Engineer: What surface of the target does the binder have to cover?

Analyst: Mostly a greasy one. The target is a viral structural protein from Betalipothrixvirus, and the binder lays two helices across its helices. Oily and aromatic side chains dominate the contact area, with a few charged residues among them.

Engineer: These are the two sequences we start from.
Target: MAEAVAFLAGSSGGGIVSALEDIGNQILEWLRKMFMTIWRHIVGLFYRMIDYFMKDPVGFITMVGELIVFLA
Starting binder: SLPVLFFKQIVRFLRKFLGSLAKIIKLLKKIAKALKSGKGGEAKALKLIAQIKKVAKDSEADAEKDEKQDEKDLAKEEAKEAAAANN

Predicted starting complex, target first:
């Protein structure tokens, strides 16, 4: 218990605290960028599936089958 | 087929993202250990922070490169399917 309190009291170093805050913001920004990338891919897939269905409804059923096999 | 290729590209991106995230988590654990080790621990922690920045930077660069290649692969598949439809 006393060691944990001493550790917390000693953790007020300005340089490392600032670096930790900076890396936290950089990790959040990285996550935001990756989320935007995955969102673009999901939206793109959605529109391509709609387009495919409108051009070739029979082929759409075949494509669904291919996806199911891929996932299995 | 075109939708299957696009789906495979999404799965590859997710696998790479999760790999990079795992690396960052491991480095965060090492930072916590370095801060507990006393003298020299802050210097070690700062080096580990730089490694996290590199992992994130490399992840973004790889994603950009993959997106460009993926766009080319999708264009090839689209042309292939268009040619097949004309037969």
């Amino acid at each position: 218990m006393a060691e944990a309190v001493a550790f917390l009291a000693g953790s007020s170093g300005g340089g490392i605290v600032s670096a930790l805050e900076d890396i936290g913001n950089q990790i959040l920004e990285w996550l935001r960028k990756m989320f935007m990338t995955i969102w673009r891919h999901i939206v793109g897939l959605f529109y391509r599936m709609i387009d495919y269905f409108m051009k070739d409804p029979v082929g759409f059923i075949t494509m669904v089958g291919e996806l199911i096999v891929f996932l299995a | 087929s075109l939708p299957v290729l696009f789906f495979k590209q999404i799965v590859r991106f997710l696998r790479k993202f999760l790999g990079s995230l795992a690396k960052i988590i491991k480095l965060l654990k090492k930072i916590a250990k370095a801060l507990k080790s006393g003298k020299g621990g802050e210097a070690k922690a700062l080096k580990l922070i730089a490694q996290i920045k590199k992992v994130a930077k490399d992840s973004e660069a790889d994603a950009e490169k993959d997106e460009k290649q993926d766009e080319k692969d999708l264009a090839k598949e689209e042309a292939k399917e268009a040619a097949a439809a004309n037969n």
How firm is what you are about to tell me?

Analyst: It is all modelled. Structures and outcomes alike are computed, and no experiment has checked any of them.

Engineer: Begin with L2Q, near the start of the binder's helix 1. The leucine there has only loose contact with the target's R48. What does glutamine do?

Analyst: It brings a large predicted gain, so L2Q is carried forward. Q2 now rests against the target's R48 and forms an H-bond to it. Elsewhere, the binder's V4 picks up the target's M63 and F17 picks up I38. A likely reason is that a polar side chain suits a charged arginine better than leucine does.

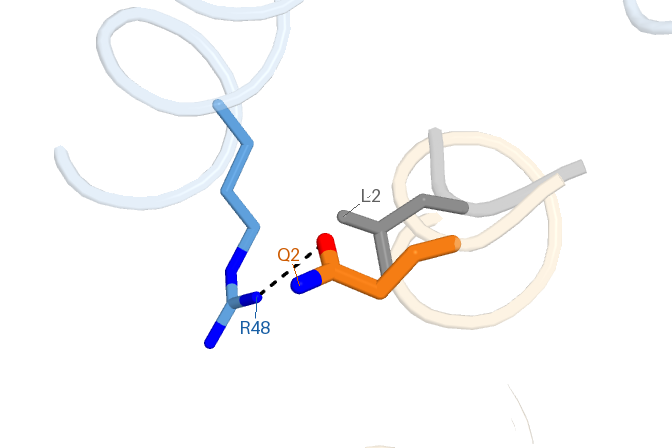
Close-up of L2Q with the target's R48; the old side chain is gray, the new one orange and the target residue blue. Throughout, dashed lines are the polar contacts of just the one model drawn; the discussion ignores those that don't recur across predictions.

Engineer: Next, V4Y/E42W. V4, on helix 1, touches the target's M63 and L67; E42, at the start of helix 2, lies against I16. Both new side chains are bulky aromatics. Do they help?

Analyst: The variant is predicted to bind worse, so the running best keeps V4 and E42. Y4 actually reaches more of the target, adding E66 and F70, while W42 stays on I16 and the binder's L35 joins it there. The contacts don't explain the loss, and the pair was not separated, so neither substitution can be blamed.

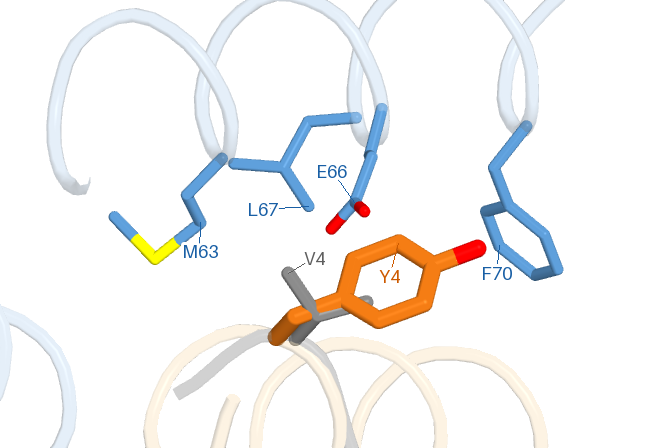
Close-up of V4Y with the target's M63, E66, L67 and F70.

Engineer: Now the middle of helix 1. F13 sits among the target's M34, T37 and I38. What happens with F13R?

Analyst: F13R is expected to hurt, and it is dropped. R13 has no lasting contact with the target, and the binder's L14 also loses I38, though I10 gains I42. Probably a charged side chain is poorly suited to a spot lined largely by oily residues.

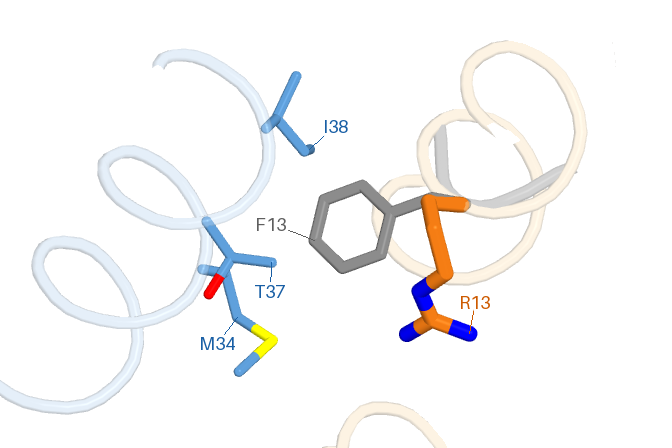
Close-up of F13R with the target's M34, T37 and I38.

Engineer: L14I/A56L comes next. L14, on helix 1, touches the target's I38. A56, on helix 2, touches W30. One substitution only reshapes a side chain; the other enlarges it.

Analyst: Together they rank higher, a plain predicted gain, and both are carried forward. I14 keeps I38. L56 still meets W30 and adds the target's Q26 and I27. The larger oily side chain may account for the gain, but the two were never tried apart, so the credit stays shared.

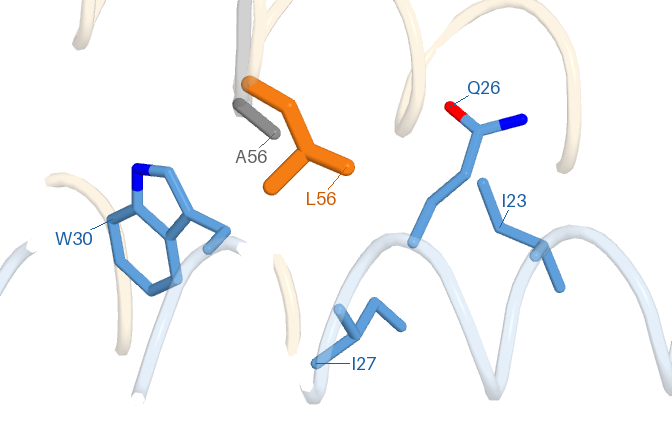
Close-up of A56L with the target's I23, Q26, I27 and W30.

Engineer: With Q2, I14 and L56 in place, try L21F. L21 lies against the target's W30 from helix 1. Does an aromatic ring do more?

Analyst: No real change is predicted, and L21 stays. F21 keeps W30 and adds the target's L31. Both side chains are large and oily, which may be why the swap matters so little.

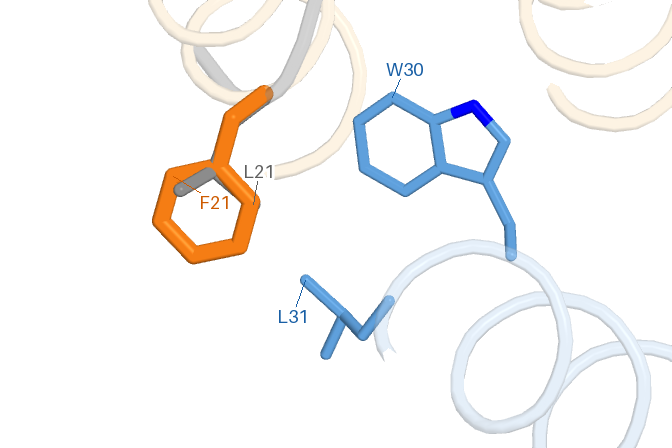
Close-up of L21F with the target's W30 and L31.

Engineer: What about Q9F? Q9 is on helix 1 but has no steady contact with the target.

Analyst: The predictions put it level with the running best, which keeps Q9. F9 finds no steady partner either. That fits the outcome: a bigger side chain has little to offer the interface where it meets nothing.

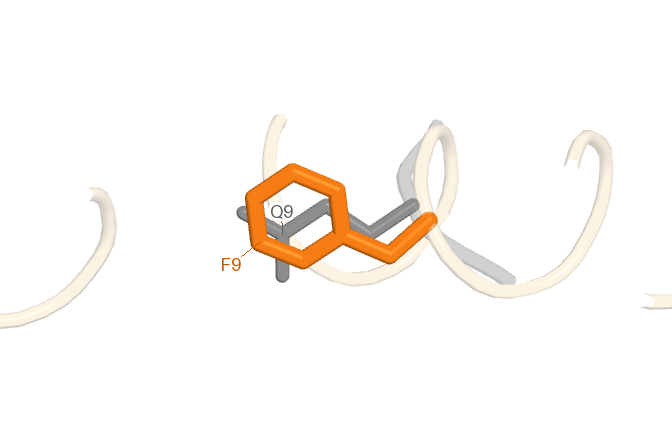
Close-up of Q9F, with no target residue near enough to be drawn.

Engineer: F6E/E42V, then. F6 touches the target's H41, G44, L45 and R48 from helix 1, and E42 touches I16. Can a negative charge replace that phenylalanine?

Analyst: The pair is predicted to make no clear difference, so it is not adopted. E6 gives up H41 and G44 but forms a salt bridge with the target's R48. V42 stays on I16, and I10 gains I42. Against that, Q2 loses its H-bond to R48 and P3 loses Y52. The new charge pairing perhaps offsets the lost contacts.

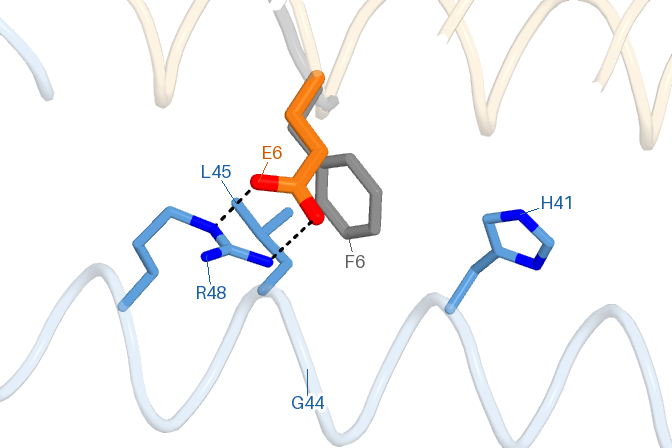
Close-up of F6E with the target's H41, G44, L45 and R48.

Engineer: Now a double change to positive charge, F7K/F13R. F7 touches the target's L45, L67, F70 and L71; F13 still sits on M34, T37 and I38.

Analyst: This variant is predicted to destabilize the complex badly, and it is rejected. K7 keeps only L67 and F70, and R13 has just fleeting contacts. V4 loses M63 and L67, and F6 loses H41. New contacts from I10 to I42, A63 to M34 and D70 to H41 don't make up for it. Charge replacing two aromatic rings on oily ground is the likely problem. F13R was unfavorable alone, but F7K was not isolated.

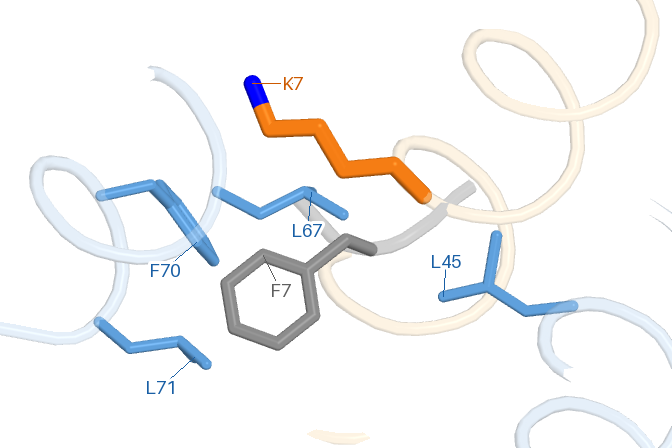
Close-up of F7K with the target's L45, L67, F70 and L71.

Engineer: A gentler one: I10L. I10 is on helix 1, against the target's H41 and L45.

Analyst: It ranks about even with the running best, so I10 remains. L10 keeps H41 and trades L45 for I38. The two side chains are the same size and equally oily, which probably explains the tie.

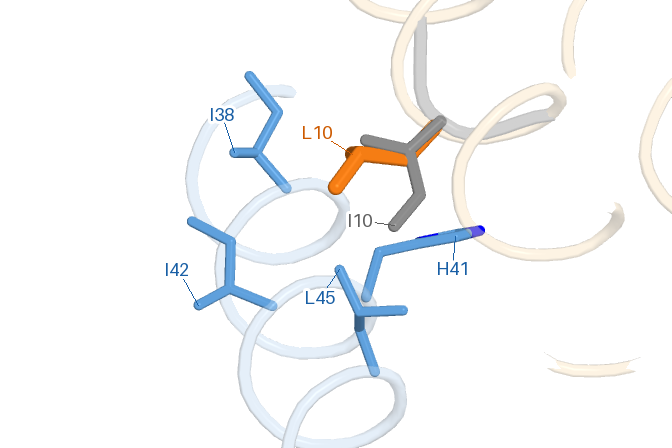
Close-up of I10L with the target's I38, H41, I42 and L45.

Engineer: S1Q/F7Y next. S1, in the loop before helix 1, has only passing contact with the target's Y52, M63 and E66. F7Y keeps the ring and adds a hydroxyl.

Analyst: A predicted loss, so both are set aside. Q1 touches the same residues as loosely as S1 did. Y7 holds L45 and L67 but loses the target's F70 and L71. The added polarity may be unwelcome among those oily side chains, although the two substitutions were not tested separately.

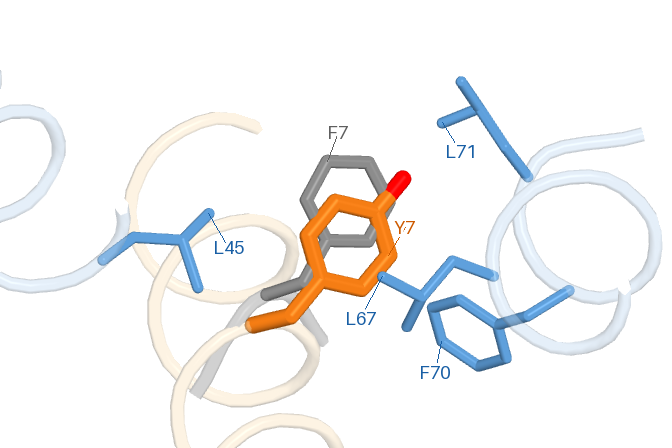
Close-up of F7Y with the target's L45, L67, F70 and L71.

Engineer: What does Q2I/E42D do? It puts an oily side chain back at position 2, beside the target's R48, and shortens the acid next to I16.

Analyst: It ranks lower, and the running best is unchanged. I2 still touches R48 but cannot form the H-bond through its side chain, while D42 stays on I16. Losing that polar partner may matter, but the joint change leaves the cause open.

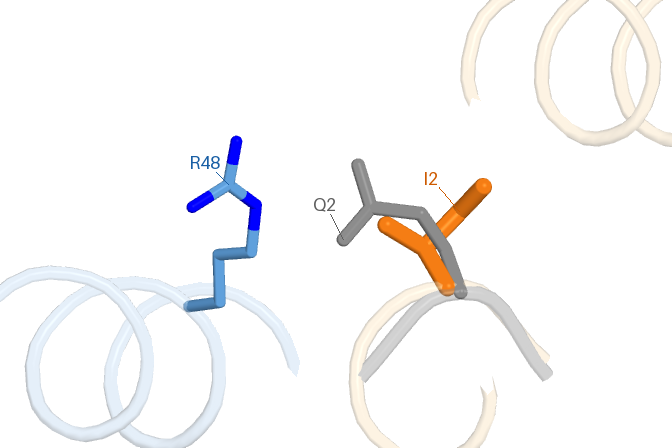
Close-up of Q2I with the target's R48.

Engineer: I49A trims helix 2, where I49 touches the target's A19, L20 and I23. How much does that cost?

Analyst: Nothing noticeable, according to the predictions; I49 is retained all the same. A49 has only a weak contact with I23. The contacts alone would suggest a loss, so they don't explain this result.

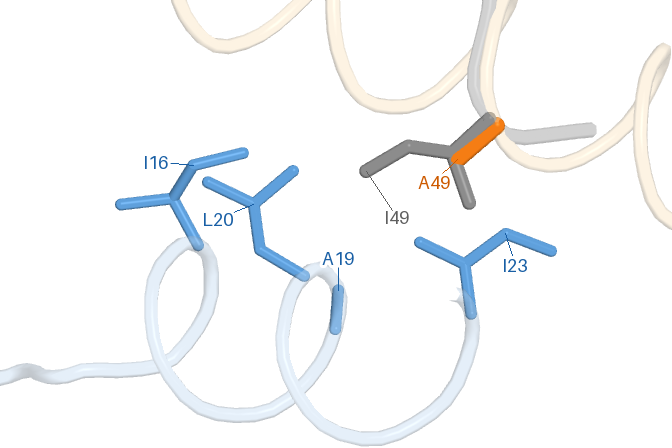
Close-up of I49A with the target's I16, A19, L20 and I23.

Engineer: F13W/I24G enlarges one helix 1 side chain and removes another. I24 touches the target's I27 and W30.

Analyst: A large loss is predicted, and neither substitution is kept. W13 holds T37 but loses the target's M34 and I38, and G24 touches nothing steadily. I10 does gain I42. The lost oily contact at both places is a plausible cause, but how much each contributes is unknown.

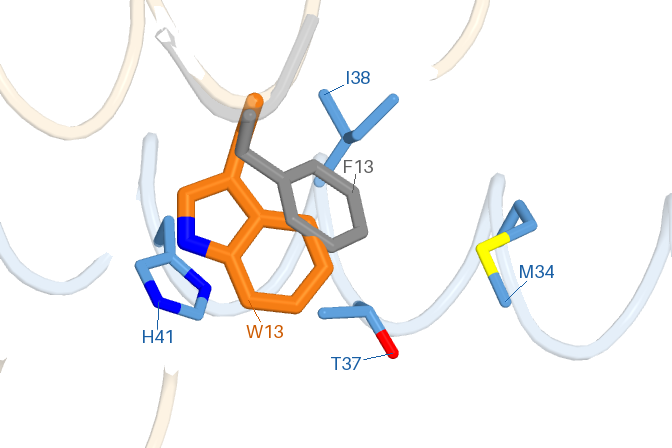
Close-up of F13W with the target's M34, T37, I38 and H41.

Engineer: On helix 2, A45K/E67I. A45 grazes the target's I16, and E67 forms a salt bridge with R40.

Analyst: This one is predicted to bind far worse and goes no further. K45 settles on I16, while I67 gives up the salt bridge and touches H41 instead. Q2 loses its H-bond to R48 but gains Y52; V4 loses M63; F6 swaps H41 for M49; I10 gains I42. Losing the charge pairing with R40 may contribute, but A45K cannot be ruled out.

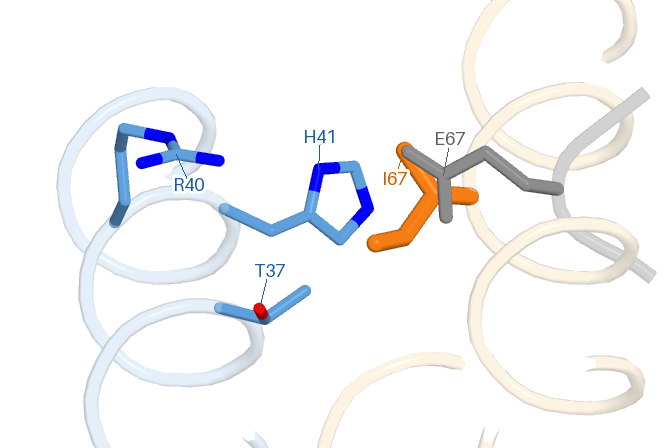
Close-up of E67I with the target's T37, R40 and H41.

Engineer: Back to position 6 with F6S, this time on its own. Serine is small and polar; F6 spans H41, G44, L45 and R48 of the target.

Analyst: There is no meaningful predicted change, and F6 stays. S6 has only slight contact with H41, L45 and R48, and Q2 loses its H-bond to R48. P3 gains the target's M49 and L74 gains R48, which perhaps compensates.

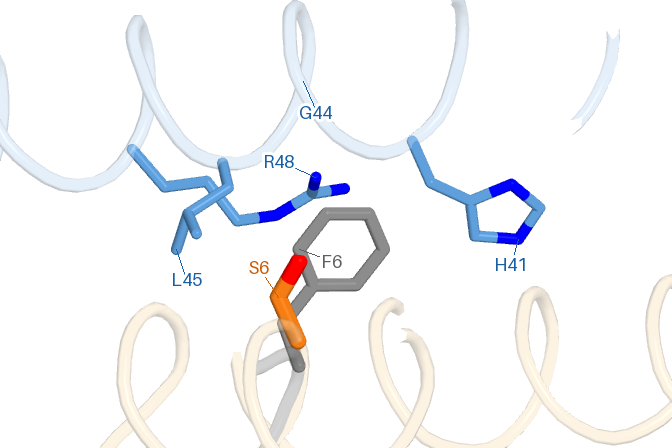
Close-up of F6S with the target's H41, G44, L45 and R48.

Engineer: And F6V/E42V, with a mid-sized oily side chain at 6 and another beside the target's I16?

Analyst: Again the prediction is a tie, so neither is adopted. V6 keeps only L45, and V42 remains on I16. P3 gains M49, I10 gains I42 and L74 gains R48. Those contacts may make up for the smaller side chain.

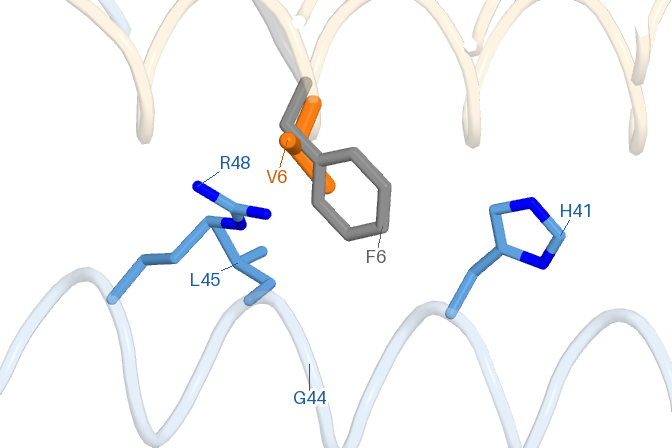
Close-up of F6V with the target's H41, G44, L45 and R48.

Engineer: Then L21F/K53R. L21 touches the target's W30; K53, on helix 2, pairs with D22 and touches I23 and Q26.

Analyst: It neither gains nor loses in the predictions, and the running best stands. F21 again adds L31. R53 keeps its positive charge but has only loose contact with A19, D22, I23 and Q26. The retained charge may be enough here.

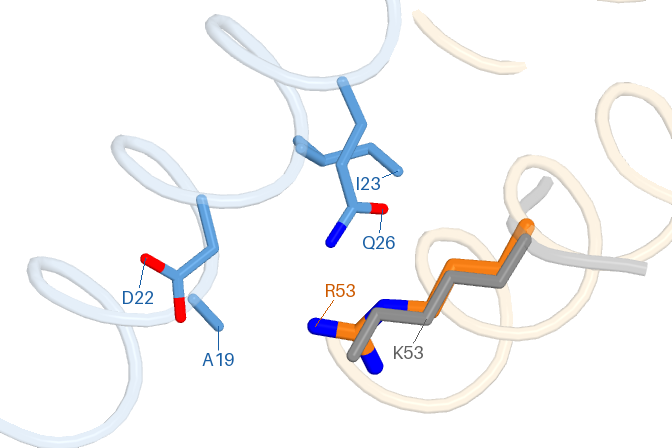
Close-up of K53R with the target's A19, D22, I23 and Q26.

Engineer: So which design comes out on top?

Analyst: The one carrying L2Q, L14I and A56L, with a large predicted gain over the start.
Best binder: SQPVLFFKQIVRFIRKFLGSLAKIIKLLKKIAKALKSGKGGEAKALKLIAQIKKVLKDSEADAEKDEKQDEKDLAKEEAKEAAAANN

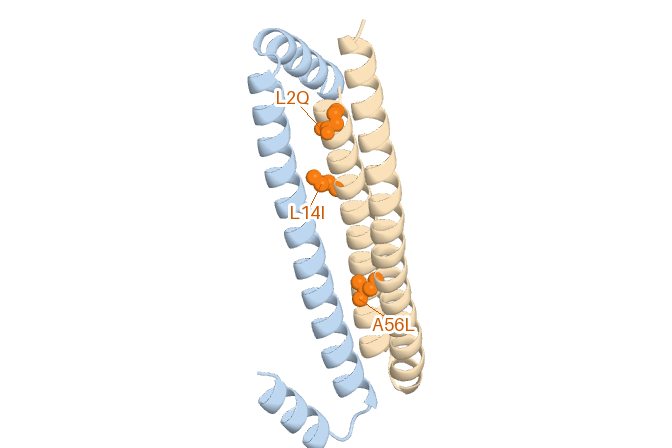
The whole final complex, target pale blue and binder pale orange, with the side chains that differ from the start as orange spheres.

Engineer: What does this target want from a binder?

Analyst: The predictions favor an oily face on helix 1. F13 is the clearest case: arginine alone hurts there, and tryptophan fares badly alongside I24G. F7 also looks best as phenylalanine, since its lysine and tyrosine variants both lose, though each had a companion. I24 likely belongs to the same face, with similar doubt.

At position 2, glutamine beside the target's R48 beats leucine. Its H-bond may help, yet F6S loses that bond without a predicted penalty, so it is not the whole story. On helix 2, leucine at 56 is a reasonable choice near the target's I27 and W30, its credit shared with I14. Keeping E67 opposite R40 is prudent, though unproven.

Other positions are forgiving: 6 accepts varied side chains, 10 and 21 accept similar oily ones, and I49A costs nothing visible. Above all, avoid putting charge into the oily stretch around F13, and don't assume that more contacts mean a better binder; V4Y/E42W gains contacts and still ranks lower.